The target is a PTS EIIA type-2 domain-containing protein.

Target sequence: MKLIDLYNPRMVRVGLPGQTKAEVFRSMATLFVETGKVTDLERFVEDLQTRERSISTGVGRGLAIPHGKSEAVSTATYAIATLRDPFLWDEDDEETTKLVVMLGVPANEPATTHLRLLSEFATALMDDEFRAELINAEDEADIRSALASKGE

Starting binder sequence: SAAKDLFFKALARVIAFLDKYPDDSHLDELQEVLDDGKDDLQDFVDENEDDDSETSKKEKKMARKFMDQLELYKQEAKNQ

Structure prediction before any mutation:
């Protein structure tokens, strides 16, 4: 699976405002609603927050990958944001989070769908150059170009 | 970070497994892949049990978080 194949330019925000996980979850979840991927904003936000409270989704290197199965999600997809005002996502992080990739997966999809998407993003973002291209993006087109090049 | 490297190695093995078996027909074997990742993280914790430095404490806490994440994914696969 290539990450670019699931890419939606309307699911990208460079310089997303907000300084708390709650603000980021709502802002990014709204992108899912606006693109028809989520039918119930409040349900999706709550499912993401419940998952985050169980085990924080900060993975270091300036990156968080909030994810969770939700009955509110109609199609597995992702949103990408760079944060205008980076903050510590996980209290144990050594650095602030600058890049957030939010995954939405329908509750009734196979477990393999969830794990595949998460694993593809997590491993791709361990490439320091790819991660830097996303963090330093000036607009959506930069995000799209980086994802397209990573798949080559 | 050793804990991060081990976690991402586990996820890379999940990708390799799903390239070979892309559907839910091999969930028992997927659970074994996830268990192997958890074992590597547990070995790291055990190998560093007596190191009380703040760096080691953070790494062990991170490793346990990642073990809990892999266990959650295993339980999701088991309950399919």
């Amino acid at each position: 699976m290539k990450l670019i194949d699931l890419y939606n330019p309307r699911m990208v925000r460079v310089g997303l405002p907000g300084q708390t996980k709650a603000e980021v979850f709502r802002s990014m979840a709204t992108l899912f609603v606006e693109t028809g991927k989520v039918t119930d904003l409040e349900r999706f936000v709550e499912d993401l927050q419940t998952r985050e409270r169980s085990i924080s989704t900060g993975v270091g290197r300036g990156l968080a990958i909030p994810h969770g199965k939700s009955e509110a999600v109609s199609t597995a997809t992702y949103a990408i944001a760079t944060l205008r005002d980076p903050f510590l996502w996980d209290e144990d992080d050594e650095e602030t989070t600058k890049l957030v990739v939010m995954l939405g997966v329908p509750a009734n999809e196979p477990a393999t769908t969830h794990l595949r998407l998460l694993s593809e993003f997590a491993t791709a973002l361990m490439d320091d150059e790819f991660r830097a291209e996303l963090i330093n993006a000036e607009d959506e087109a930069d995000i799209r170009s980086a994802l397209a090049s990573k798949g080559e | 970070s050793a804990a991060k490297d081990l976690f991402f190695k586990a996820l890379a093995r999940v990708i390799a497994f799903l390239d070979k078996y892309p559907d839910d027909s091999h969930l028992d074997e997927l659970q074994e892949v996830l268990d192997d990742g958890k074992d590597d993280l547990q070995d790291f914790v055990d190998e560093n049990e007596d190191d009380d430095s703040e760096t080691s404490k953070k790494e062990k806490k991170m490793a346990r978080k990642f073990m809990d994440q892999l266990e959650l994914y295993k339980q999701e696969a088991k309950n399919q």

All structures and effects on binding are computed predictions, not measurements.

The first mutant of the binder is L11M+Y73V. In the starting design, L11 in helix 1 rests against target S119, while Y73 in helix 3 hydrogen-bonds to target H67 and contacts target L115 and L118. The modelled interface deteriorates, and the starting design remains the current lead. M11 still meets S119, but V73 retains only L118. Elsewhere, binder D5 loses its salt bridge to target R61, and binder F8 loses target A122 and M126. Valine's short reach and lack of a hydroxyl may explain the loss, although neither mutation is tested alone.

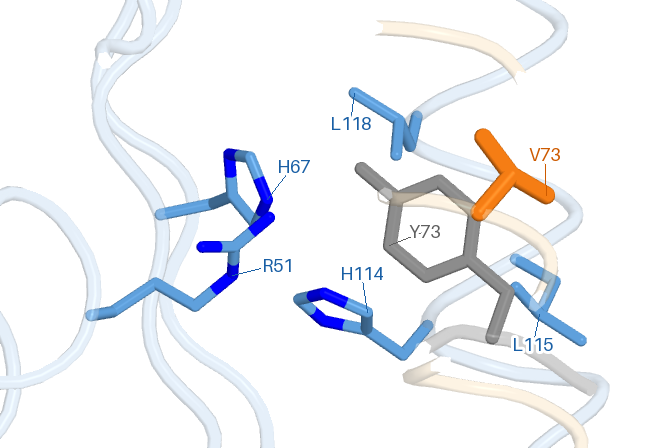
Y73V, with the old side chain in gray, the new one in orange, and target R51, H67, H114, L115 and L118 in blue. Throughout, dashed lines are the polar contacts of just the one model drawn; the text goes by what most predictions agree on, which may be fewer bonds.

K65R+Y73W replaces the same tyrosine together with K65 in helix 3, which lies against target I55, hydrogen-bonds to the target backbone at S56 and G58, and forms a salt bridge with target D90. The pair is computed to be unfavorable and is dropped. R65 adds a salt bridge to target D93 but gives up I55 and S56, while W73 keeps both target leucines but not the bond to H67. Both replacements of Y73 lose that bond, which suggests that it matters, though each comes with a second mutation.

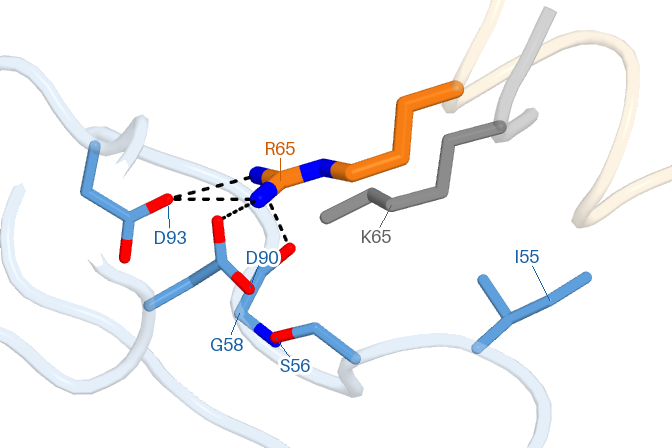
K65R with target I55, S56, G58, D90 and D93.

A77V alters a helix 3 alanine that only grazes target A111. The modelled interface improves, and this mutant becomes the current lead. V77 makes light contact with both A111 and L115 of the target. The larger nonpolar side chain probably fills a little space beside them, although the change in contacts is small.

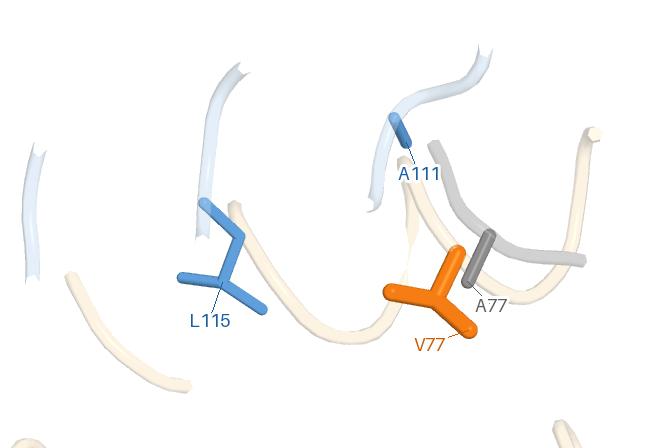
A77V with target A111 and L115.

In K4S, the residue replaced is a helix 1 lysine that leans on target G60. The result is a predicted gain, and the mutation is carried forward. S4 hydrogen-bonds to the backbone of target V59, and binder F7, F8 and L11 gain contacts with target V59, R61 and L118, respectively. A small polar residue may let the helix settle closer to this target loop, and it also removes a positive charge from the vicinity of R61.

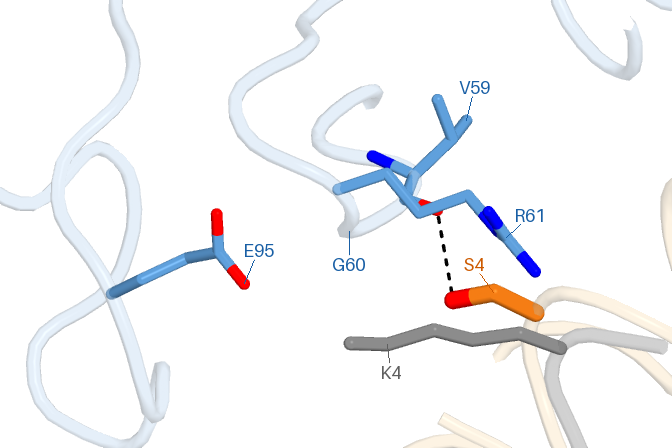
K4S with target V59, G60, R61 and E95.

K9M changes a helix 1 lysine in marginal contact with target M126. The modelled interface is essentially unchanged, so K9 stays. Methionine makes the same faint contact, suggesting that this position is too peripheral to benefit from a nonpolar side chain.

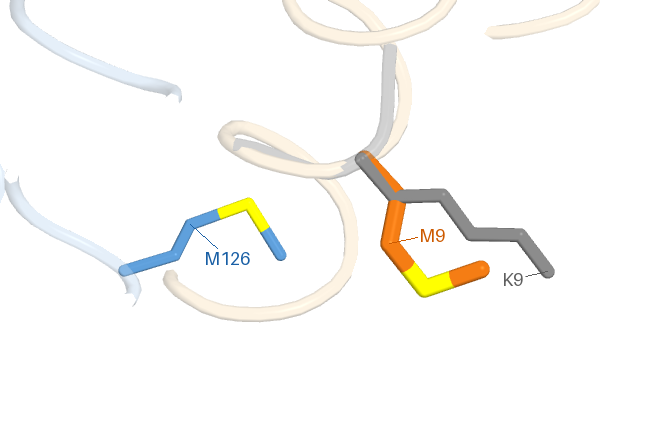
K9M with target M126.

I15K+Q69M involves two helices. In the current lead, I15 in helix 1 contacts target R116 and E120, and Q69 in helix 3 touches target I55 and hydrogen-bonds to the backbone of target S56. This mutant is superior by the score, and both mutations enter the current lead. K15 lies along target S119, E120 and T123 and forms a salt bridge with E120, while M69 keeps I55 without the hydrogen bond. Binder F8 also gains target L125, and binder L18 gains target L115. The new charge pair and a more hydrophobic partner for I55 are both plausible causes, and their contributions cannot be separated.

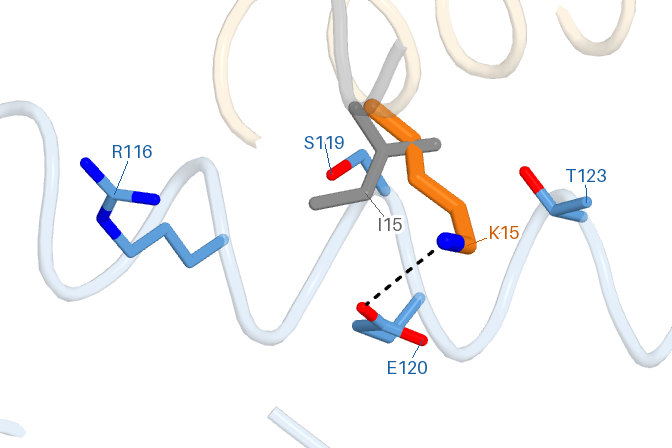
I15K with target R116, S119, E120 and T123.

L30A shortens a helix 2 leucine that just reaches target T112. It is computed to be neutral and is not retained. A30 has no stable contact with the target, and several nearby contacts shift without net effect, so the leucine appears to add little to the interface.

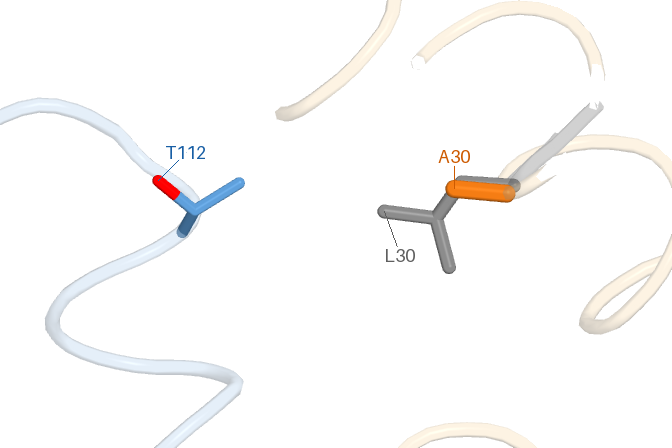
L30A with target T112.

A12I+D24N changes a helix 1 alanine that skims target T123 and M126, and a loop aspartate that hydrogen-bonds to target T112 and forms a salt bridge with target R116. Neither a gain nor a loss is predicted, and the current lead stands. I12 sits more fully against T123 and M126, while N24 keeps T112 and exchanges the salt bridge for a hydrogen bond to R116. The two effects may be small, or they may cancel.

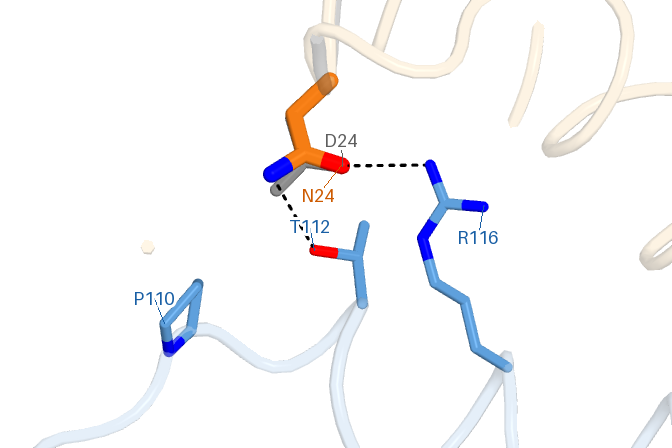
D24N with target P110, T112 and R116.

D24E lengthens the same aspartate, the partner of target T112 and R116, while preserving its charge. By the score it is level with the current lead, which keeps D24. E24 still hydrogen-bonds to T112 but no longer pairs with R116. Together with the asparagine variant, this suggests that the salt bridge is dispensable.

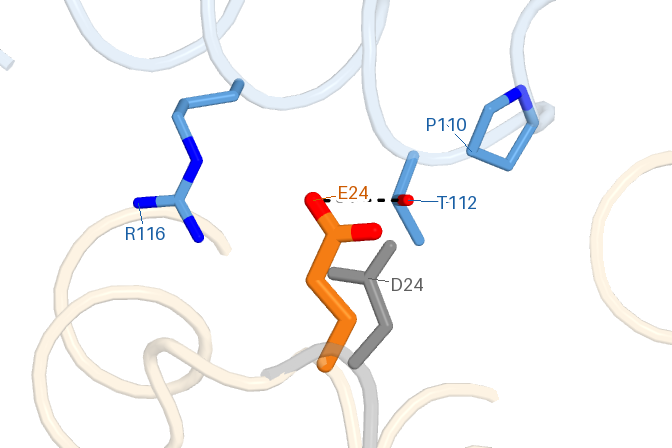
D24E with target P110, T112 and R116.

L27R puts a charge on helix 2, in place of a leucine that brushes target T112. The modelled interface is no better or worse, and the mutation is set aside. R27 finds no lasting partner on the target, consistent with helix 2 lying largely outside the interface.

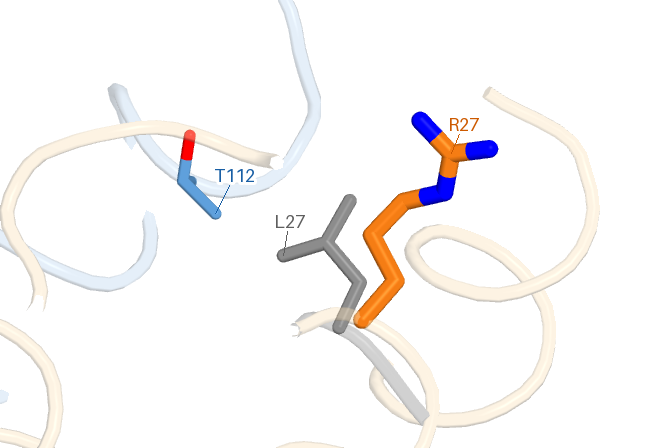
L27R with target T112.

F66L+V77I exchanges two nonpolar residues in helix 3: F66 rests on target V59, and V77 lightly touches target A111 and L115. The computed effect is negligible, leaving the current lead in place. L66 retains V59, and I77 fits against target A111, T112 and L115. The fuller contact at position 77 either adds little or is offset by the smaller residue at position 66.

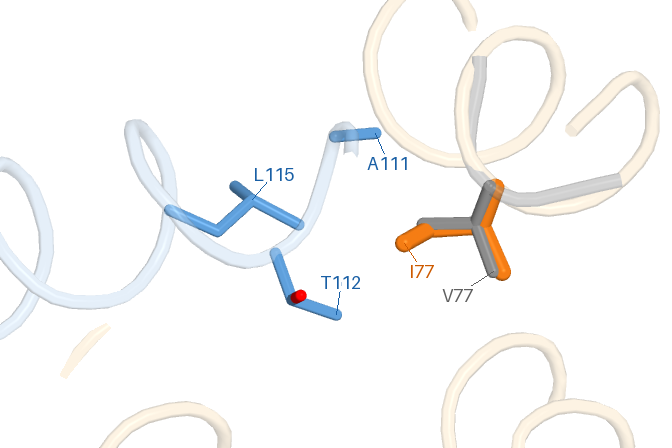
V77I with target A111, T112 and L115.

F8L replaces a helix 1 phenylalanine that spans target V59, R61, L63, A122, L125 and M126. The mutant is comparable by the score and is not adopted. L8 reaches only A122 and M126, and the contacts do not explain why so much packing can go without a predicted penalty.

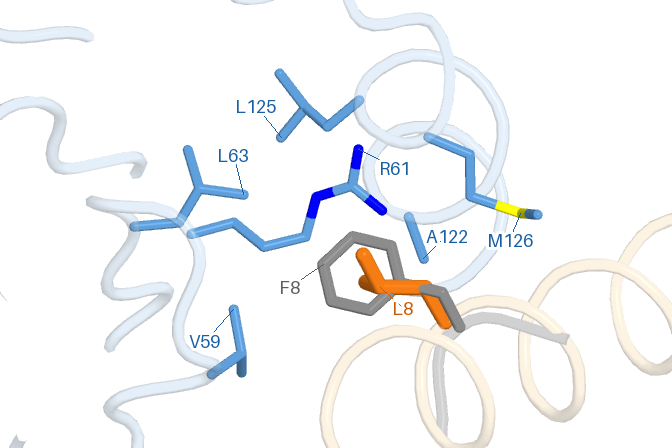
F8L with target V59, R61, L63, A122, L125 and M126.

K58H alters a helix 3 lysine that lies against target D92 and forms a salt bridge with target E94. No appreciable change is predicted, and K58 is kept. H58 touches target D93 and E94 without a salt bridge. The original ion pair may be worth little, as is common where water competes for the charges.

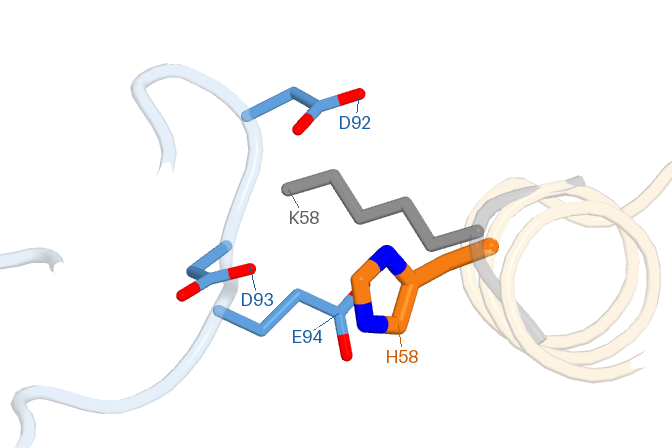
K58H with target D92, D93 and E94.

Q80E changes the binder's C-terminal residue, which contacts target P110 and A111 and hydrogen-bonds to the A111 backbone. The modelled interface holds steady, as does the current lead. E80 reproduces these contacts, so they apparently do not require the side-chain amide.

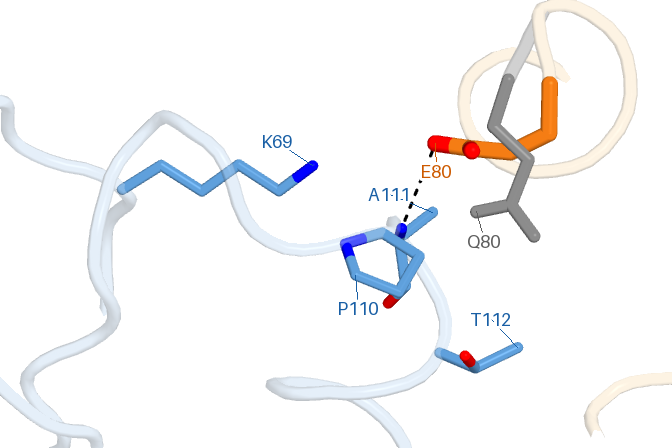
Q80E with target K69, P110, A111 and T112.

D5E extends the helix 1 aspartate that forms a salt bridge with target R61. The mutation is computed to be neutral and is left out. E5 makes only glancing contact with R61, which suggests that this ion pair also contributes little.

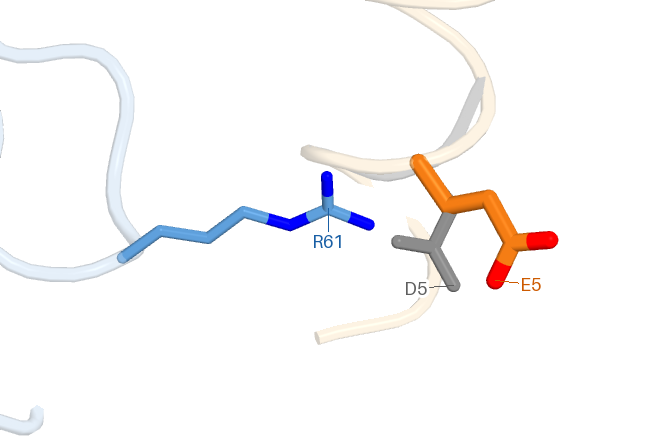
D5E with target R61.

P22E replaces a loop proline whose backbone hydrogen-bonds to target R116. The mutant is about equal by the score, so P22 remains. E22 makes the same backbone bond and adds no salt bridge, which probably accounts for the lack of effect.

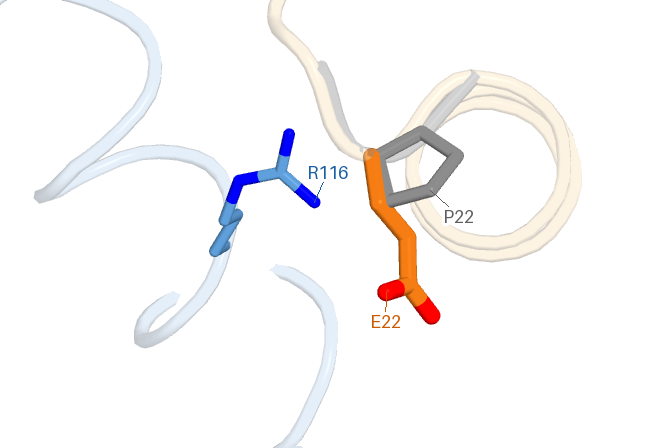
P22E with target R116.

D68M substitutes a nonpolar side chain for a helix 3 aspartate lying against target I55. There is no predicted gain or loss, and the current lead is unchanged. M68 contacts I55 and nothing new. Binder K65, M69 and L72 already meet that residue, perhaps leaving little surface to bury.

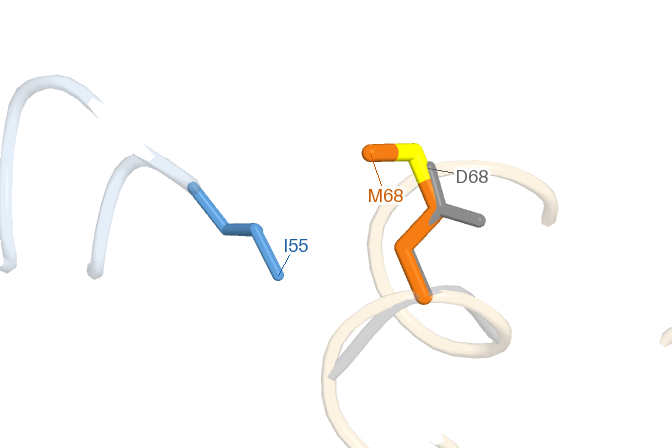
D68M with target I55.

K9L+D68M combines that replacement of the aspartate beside target I55 with a change to the lysine at the edge of target M126. The modelled interface neither improves nor deteriorates, and neither mutation is kept. L9 scarcely reaches M126, and M68 again contacts only I55. As with the single mutants at these positions, added hydrophobicity seems to find no additional target surface.

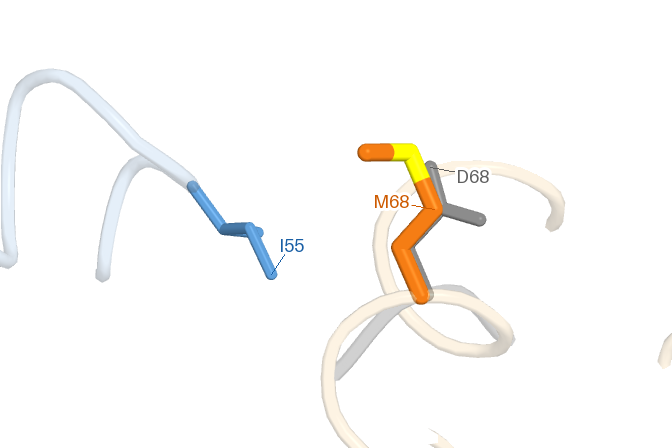
D68M, as part of K9L+D68M, with target I55.

The best design overall is K4S+I15K+Q69M+A77V. It is far superior to the starting design by the score, and its interface is predicted with confidence.

Final binder sequence: SAASDLFFKALARVKAFLDKYPDDSHLDELQEVLDDGKDDLQDFVDENEDDDSETSKKEKKMARKFMDMLELYKQEVKNQ

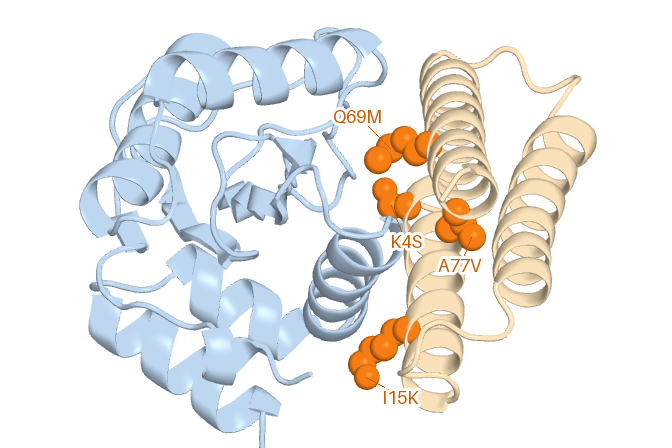
The final complex, with the target in pale blue, the binder in pale orange, and the side chains that differ from the start as orange spheres.

The predictions favor a binder that meets this target through helices 1 and 3, with nonpolar packing bordered by well-placed polar groups. On helix 1, hydrophobic residues at positions 7, 8, 11 and 18 cover target V59 and the helical face from L115 to M126, and either phenylalanine or leucine serves at position 8. A small hydrogen-bonding residue is preferred to lysine at position 4, beside the target's V59 to R61 loop. Lysine at position 15, facing target E120, and methionine at position 69, on target I55, are favored as a pair.

On helix 3, the predictions also favor valine over alanine at position 77, near target A111 and L115. They support keeping Y73, which bonds to target H67 while covering L115 and L118, and K65, which links the target backbone at G58 with D90. Replacing Y73 with a residue that loses the H67 bond is the main change to avoid, although the evidence for positions 65 and 73 comes only from double mutants. The salt bridges from binder positions 5, 24 and 58 appear individually dispensable, and no predicted benefit comes from extra hydrophobicity at positions 9 and 68 or from the mutations tried on helix 2.